Fitting a minibinder to the helical surface of a Massilia H-NS-like protein

A helical surface that is charged at one end and oily at the other poses a mixed chemical problem. A binder has to cover the nonpolar side chains while leaving the polar ones with either water or a suitable partner. The site considered here, on an H-NS-like C-terminal domain-containing DNA-binding protein from Massilia, was such a surface, and the binder was a 71-residue miniprotein. All the structures described, like all the gains, losses and neutral results, were computational estimates rather than measurements.

Target sequence: MANIDLSGYNLAELKGLQFDIEKEIKNRQQQDVKKAREQILEIAQNMGISVEELLAKGTGKSKKAGGGAKVNPQYHNPADNSQTWTGRGRQPKWVVEALGKGKSLDDLRI

Starting binder sequence: SRERIIDILVSLFIALLEFEEEEEAEAAARARGGKGSSRSARLRERQRREQFIAEIIRRLRKFIKLMKASQ

Modelled complex:
Amino acid sequence: MANIDLSGYNLAELKGLQFDIEKEIKNRQQQDVKKAREQILEIAQNMGISVEELLAKGTGKSKKAGGGAKVNPQYHNPADNSQTWTGRGRQPKWVVEALGKGKSLDDLRI
Amino acid sequence: SRERIIDILVSLFIALLEFEEEEEAEAAARARGGKGSSRSARLRERQRREQFIAEIIRRLRKFIKLMKASQ
Repeated sequence: MANIDLSGYNLAELKGLQFDIEKEIKNRQQQDVKKAREQILEIAQNMGISVEELLAKGTGKSKKAGGGAKVNPQYHNPADNSQTWTGRGRQPKWVVEALGKGKSLDDLRI
Repeated sequence: SRERIIDILVSLFIALLEFEEEEEAEAAARARGGKGSSRSARLRERQRREQFIAEIIRRLRKFIKLMKASQ
């Protein structure tokens, strides 16, 4: 391994080198992540598992019990059936707007 | 079992998606005019990234061994 002589650089130059080294380390780490992603997708392809199937199982698997009430939304927008909400977390804009028009959460309940 | 292999594959894939989301959020915050981060913030980000990458590689290697043993 070659010895790098740092004694010829002033402090500003050393800080610049530190920044460049950290940036290169980050780039190489990102390459490792990309390679891992590619290996995972390659294995999935060999098993006949699509990316869509991986995503579907992952979103379902994020639940502790893996099913039940966690996958069913409790509220929907009567004006747009594609807009649903589980009742947990931050209220979506359509919920806030409906409440502002005088509707209640019970009015939105599925 | 094939179901266990699929569960591991899904877990690894989701972990990678979460990492990419965090990296995109960091990039978006920097683009919105984030000033230079503090030394402690840069250290925490580097440690988190290093720990995550090491964990993913470890889990991937373990999974590959499982795949070979199942053949």

The polar part of the site included target E22, K26, Q29 and R37, and the oily part included target I40, I43, M47 and L54. In the starting model, the binder's first helix laid I5, I6, L9, V10 and F13 against the oily part, and its E20 formed a salt bridge with target R37. On the second helix, binder I53 met target Q29 and V33, while binder L60 and F63 lay near target I40 and I43, respectively. Each trial made one substitution in the best design so far, called the current lead.

Trial 1. Introducing F63→I into the binder raised its predicted affinity for the target. Both side chains at this second-helix position rested against target I43, but with isoleucine the binder shifted. Binder R49 gained a hydrogen bond to target Q29, and binder F52 and I53 reached target V33 and D32, respectively. Binder V10 left target L54, and binder L60 left target A36. The smaller side chain may have let the helix settle more favorably along its length. This variant became the current lead.

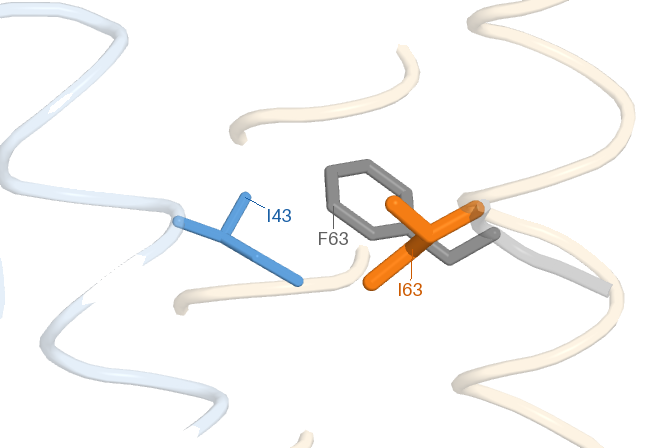
Binder F63→I beside target I43, with the earlier binder laid onto the new pose, the old side chain in gray, the new one in orange and the target residue in blue. Each close-up shows one of several predicted models, with close polar atoms joined by dashes; the text goes by what most predictions agree on, which may be fewer bonds.

Trial 2. The computed outcome of K62→R for engagement of the target was essentially no change. Neither lysine nor arginine at this second-helix position kept up a contact with the target, although binder L60 regained target A36. Exchanging positive side chains away from the interface presumably gave the target little to respond to, and the lead kept K62.

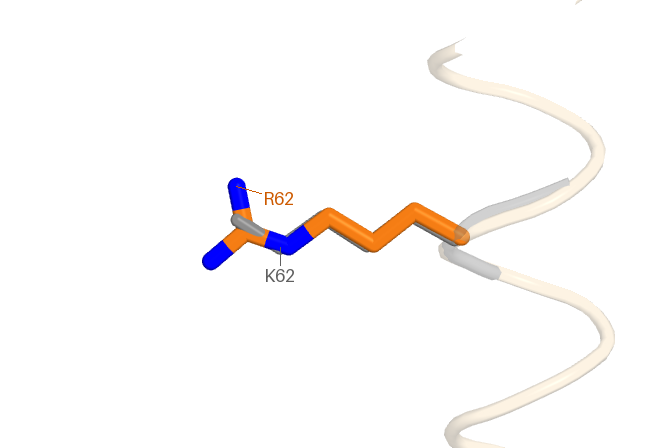
Binder K62→R, with no target residue near enough to be drawn.

Trial 3. The D7→E variant, built from the current lead, was predicted to be neither a stronger nor a weaker binder. Aspartate on the first helix had no lasting partner, whereas the longer glutamate formed a salt bridge with target R109, outside the main site. Binder L60 and M67 gained packing, but binder F52 lost target V33, and binder R49 approached the like-charged target K26. These changes may have offset one another, or the bridge may have been worth little in competition with water. D7 stayed.

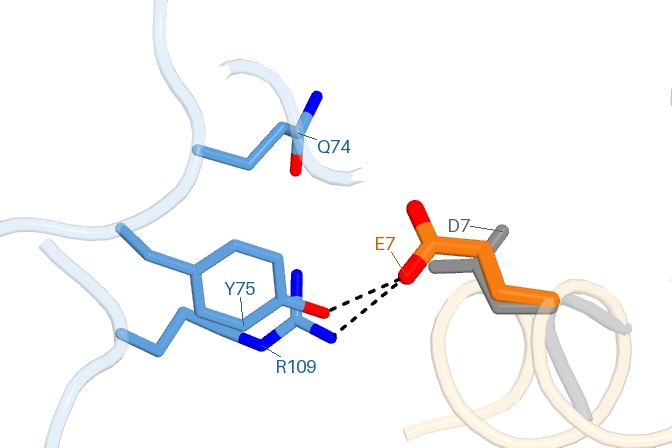
Binder D7→E with target Q74, Y75 and R109.

Trial 4. I14→V probably made no difference to binding, according to the prediction. Valine is one carbon smaller than isoleucine, yet it still lay against target G58 from the first helix. The extra carbon appeared to contribute little, and the lead was left as it was.

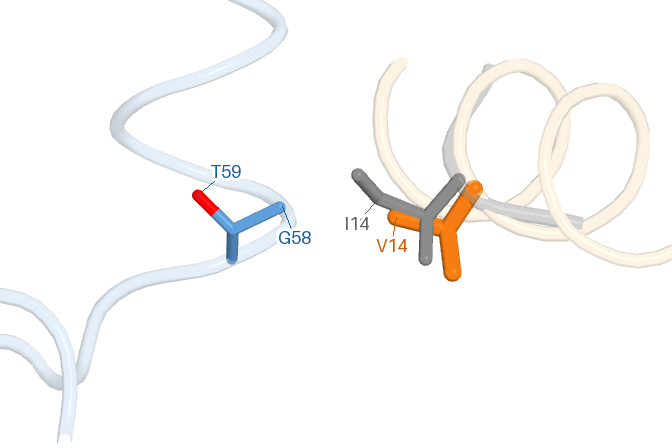
Binder I14→V near target G58 and T59.

Trial 5. Introducing L12→I left the binder's predicted affinity about where it had been. This first-helix residue touched target I40 before and after. Leucine and isoleucine differ in where they branch, and the contact seemed indifferent to that detail. L12 was retained.

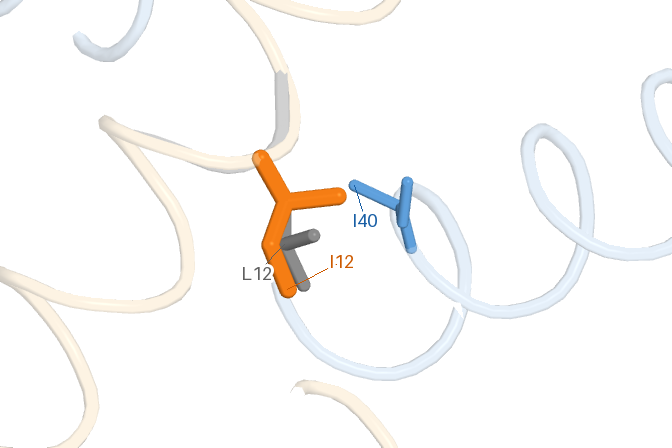
Binder L12→I next to target I40.

Trial 6. For modelled engagement of the target, R2→W brought no appreciable change. Arginine, near the start of the first helix, had leaned on target M47 and hydrogen-bonded to its backbone. Tryptophan kept only the packing. Its broad ring may have compensated for the hydrogen bond, or that bond may have mattered little. The lead kept R2.

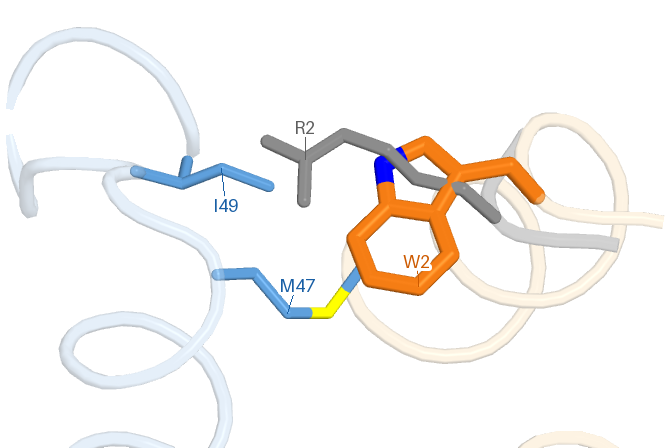
Binder R2→W with target M47 and I49.

Trial 7. The I5→T variant was predicted to be a weaker binder than the current lead. Threonine still touched target M47 from the first helix, but the pose moved. Binder L16 and L60 gained packing around target A36 and I40, while binder R49 lost its packing with target K26 and Q29, and binder F52 left target V33. A smaller side chain bearing a hydroxyl was plausibly a poorer partner for methionine, with effects that spread along the interface. The substitution was dropped.

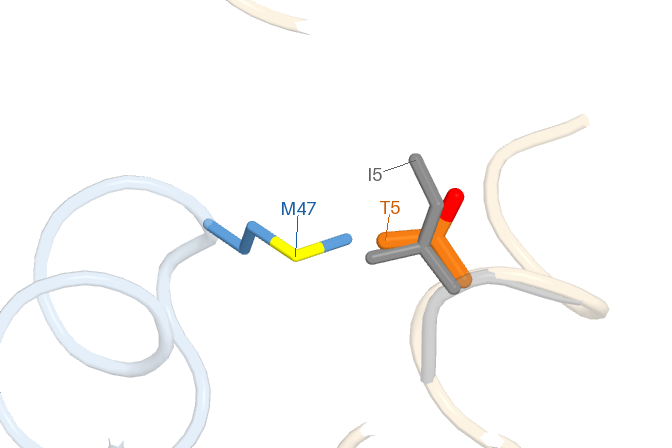
Binder I5→T beside target M47.

Trial 8. R30→Q made little difference to predicted binding. Arginine on the first helix had sat near the positive target K26, and neutral glutamine removed that pairing without forming a steady contact. Binder R49, however, now lay close to the same lysine, so one repulsion may simply have replaced another. R30 remained.

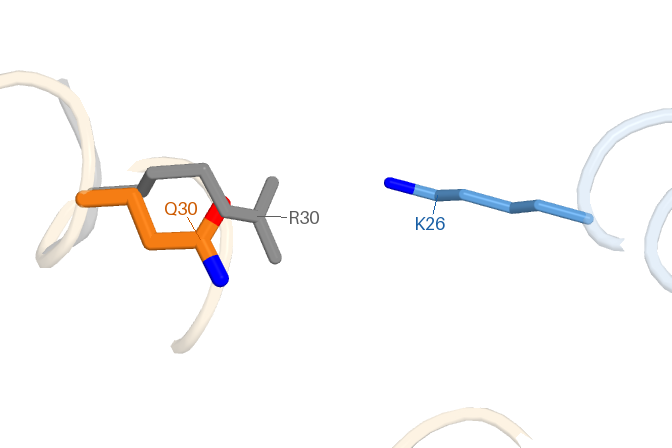
Binder R30→Q near target K26.

Trial 9. Introducing R46→I increased the binder's predicted affinity. Arginine on the second helix had touched target I25. Isoleucine kept that contact, added packing with target E22, and made a hydrogen bond from its own backbone to target Q29. Elsewhere, binder R42 met target F19, binder V10 regained target L54, and binder L16 reached target I40. A compact hydrocarbon likely suited I25 and the carbon stem of E22, since even a charged stretch of helix offers nonpolar surface. R46→I joined F63→I in the current lead.

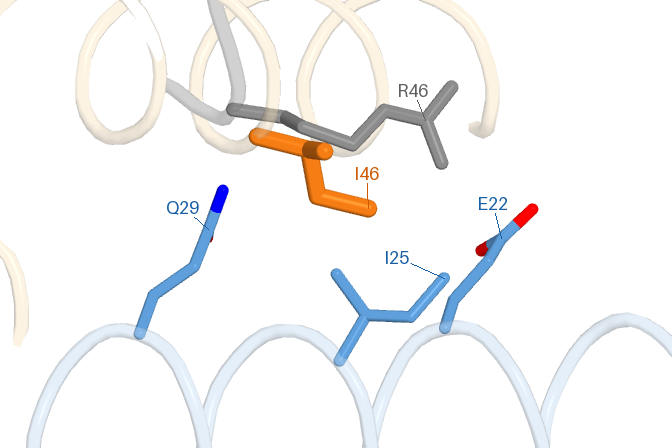
Binder R46→I with target E22, I25 and Q29.

Trial 10. The predicted outcome of L16→V for engagement of the target was an improvement. Leucine on the first helix had contacted target R37 and I40, whereas valine touched only R37. Binder E20 gained packing with that arginine, and binder L60 lost target Q39. The shorter side chain may have let E20 and R37 fit together more closely, though the contacts did not clearly explain the gain. L16→V was carried forward with the earlier two substitutions.

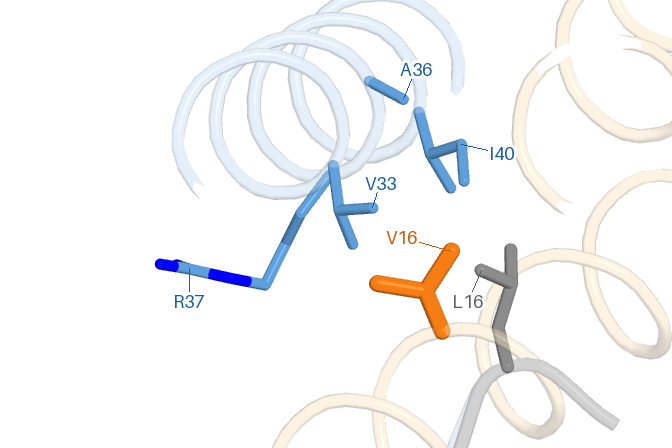
Binder L16→V among target V33, A36, R37 and I40.

Trial 11. The K62→R variant was built again, now from the updated lead, and its expected binding was about equal to that lead's. As in trial 2, neither side chain engaged the target steadily. The intervening substitutions had apparently given this position no new role, and lysine stayed.

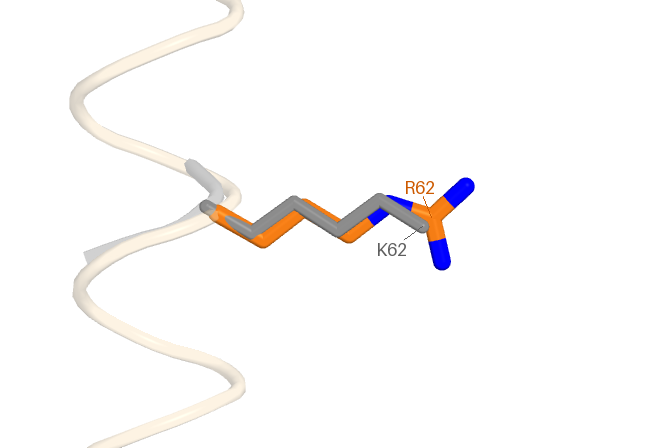
Binder K62→R, with no target residue within drawing range.

Trial 12. F52→Q probably impaired binding, as judged by the model. Phenylalanine on the second helix had covered target V33, but glutamine found no stable partner. Binder I53 also lost target D32, and binder I63 lost target I43. New contacts, including a salt bridge from binder E23 to target K26, did not make up the difference. Valine's side chain offers an amide no hydrogen bond, which likely made the ring the better neighbor. F52 was kept.

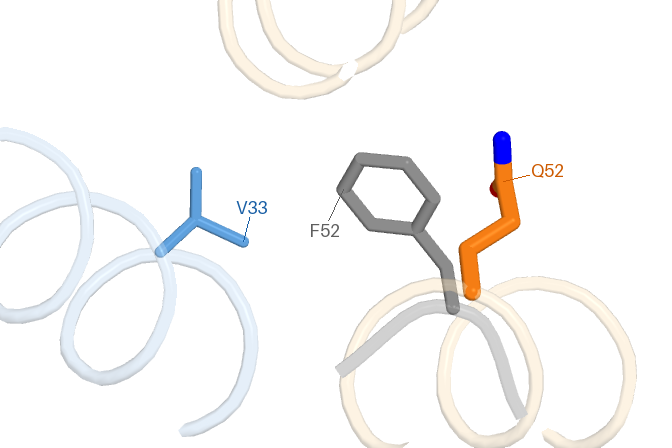
Binder F52→Q beside target V33.

Trial 13. Introducing I14→M roughly preserved the binder's computed affinity. Flexible methionine lay against target G58, just as branched isoleucine and valine had. Glycine has no side chain to fit around, which may explain why all three shapes served. The lead retained I14.

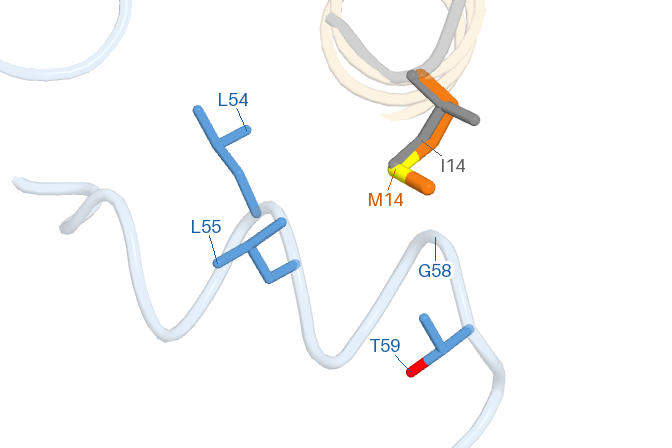
Binder I14→M with target L54, L55, G58 and T59.

Trial 14. The outcome of L9→R for predicted engagement was a large loss. Leucine on the first helix had nestled among target I40, I43, A44 and L54. With arginine, the binder could not be placed reliably, so no new contacts could be assigned. The likely cause was a long, charged side chain forced into an oily patch with nothing to balance its charge. L9 stayed in the lead.

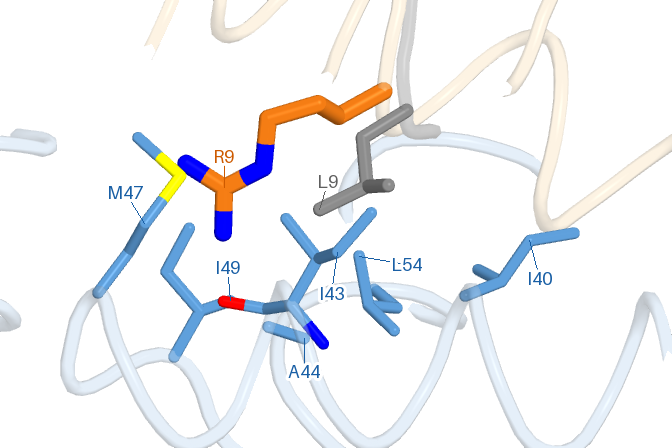
Binder L9→R, laid onto the earlier design's pose, among target I40, I43, A44, M47, I49 and L54.

Trial 15. The R4→M variant was predicted to bind about as well as the current lead. Neither residue made a persistent target contact from this first-helix position. Added hydrophobic surface presumably had nothing to cover here, and the substitution was not adopted.

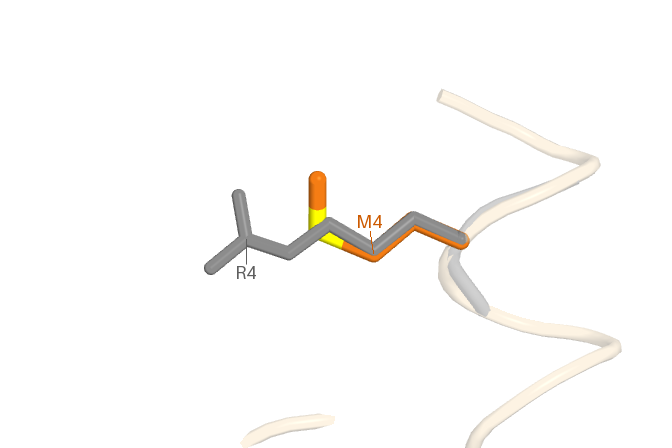
Binder R4→M, with no target residue close enough to show.

Trial 16. E50→V severely impaired predicted binding. Glutamate on the second helix had hydrogen-bonded to target Q29, which valine only grazed. Nearby packing also disappeared, between binder R42 and target F19, binder I46 and target I25, and binder R49 and target K26. Valine's side chain cannot accept a hydrogen bond, and that bond may have held this end of the helix in place. The lead kept E50.

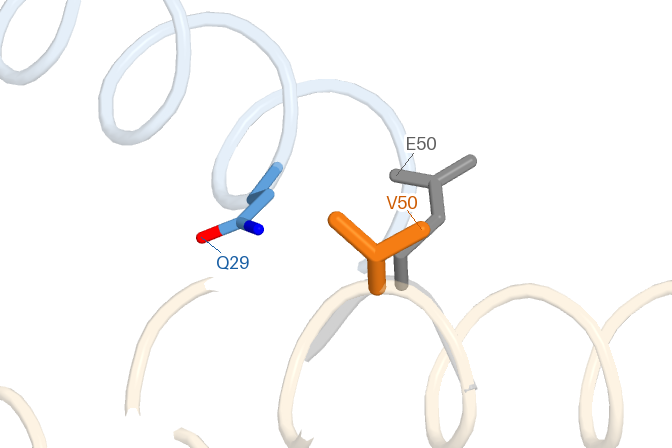
Binder E50→V next to target Q29.

Trial 17. Introducing R49→E lowered the binder's predicted affinity. Arginine on the second helix had lain against target K26 and Q29 and hydrogen-bonded to Q29, despite sharing the lysine's charge. Glutamate still touched K26 and formed salt bridges with it and target R90, while binder E18 gained hydrogen bonds to target W85 and T86. However, position 49 lost its hold on Q29, and binder I46 left target I25. Those interactions seemed to be worth more than the improved charge pairing. R49 was retained.

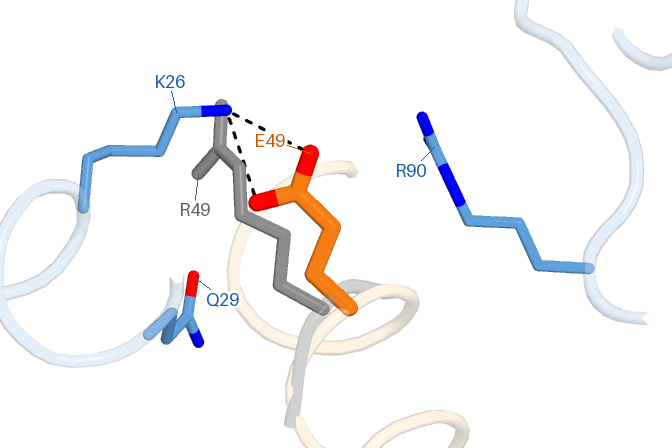
Binder R49→E with target K26, Q29 and R90.

Trial 18. The modelled result of M67→L was no real change in engagement. Near the end of the second helix, methionine had touched target I43, and leucine touched target M47 instead. Trading one nonpolar contact for another appeared to be an even exchange, and M67 stayed.

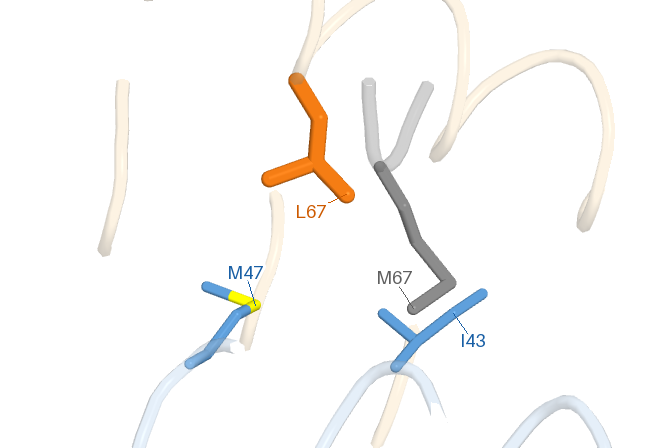
Binder M67→L with target I43 and M47.

Trial 19. The K65→R variant came out neither stronger nor weaker than the current lead in predicted binding. This second-helix position had no regular target partner with either residue, and the charge was conserved, which likely accounted for the result. The lead was unchanged.

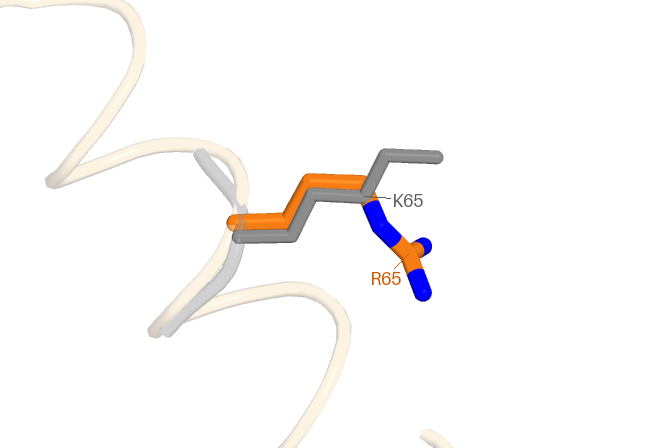
Binder K65→R, with no target residue near enough to appear.

The best design overall was the lead established in trial 10, carrying F63→I, R46→I and L16→V. It was predicted to bind far better than the starting design, and its interface was modelled with confidence.

Final binder sequence: SRERIIDILVSLFIAVLEFEEEEEAEAAARARGGKGSSRSARLREIQRREQFIAEIIRRLRKIIKLMKASQ

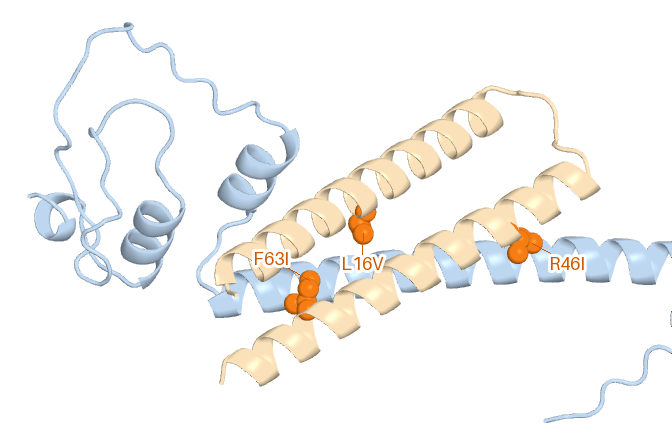
The whole final complex, with the target in pale blue, the binder in pale orange and the substituted binder side chains V16, I46 and I63 as orange spheres.

At the oily end of this target, the predictions favored nonpolar cover from the binder's first helix. Binder L9 sat among target I40, I43, A44 and L54, and binder I5 lay against target M47. Arginine at position 9 was very costly, and threonine at position 5 was also unfavorable. Binder I6, V10 and F13 completed this surface in the model, though they were never varied. Toward the middle of the site, the ring of binder F52 was preferred to a polar amide beside target V33. Larger was not always better, since the predictions favored compact, branched residues at binder positions 16, 46 and 63, namely valine by target R37 and isoleucines by target I25 and I43.

At the polar end, the predictions favored hydrogen-bonding partners for target Q29, supplied by binder E50 and R49. They argued against giving these up, whether for a small hydrophobic residue or for a salt bridge with target K26. Binder E20 offered an acidic partner for target R37, although its contribution was untested. The substitutions tried at binder positions 2, 4, 7, 12, 14, 30, 62, 65 and 67 had little computed effect. Overall, the favored binder brought well-fitted hydrocarbon to the target's nonpolar patches, kept charge out of the center of the oily surface, and preserved its hydrogen bonds to Q29.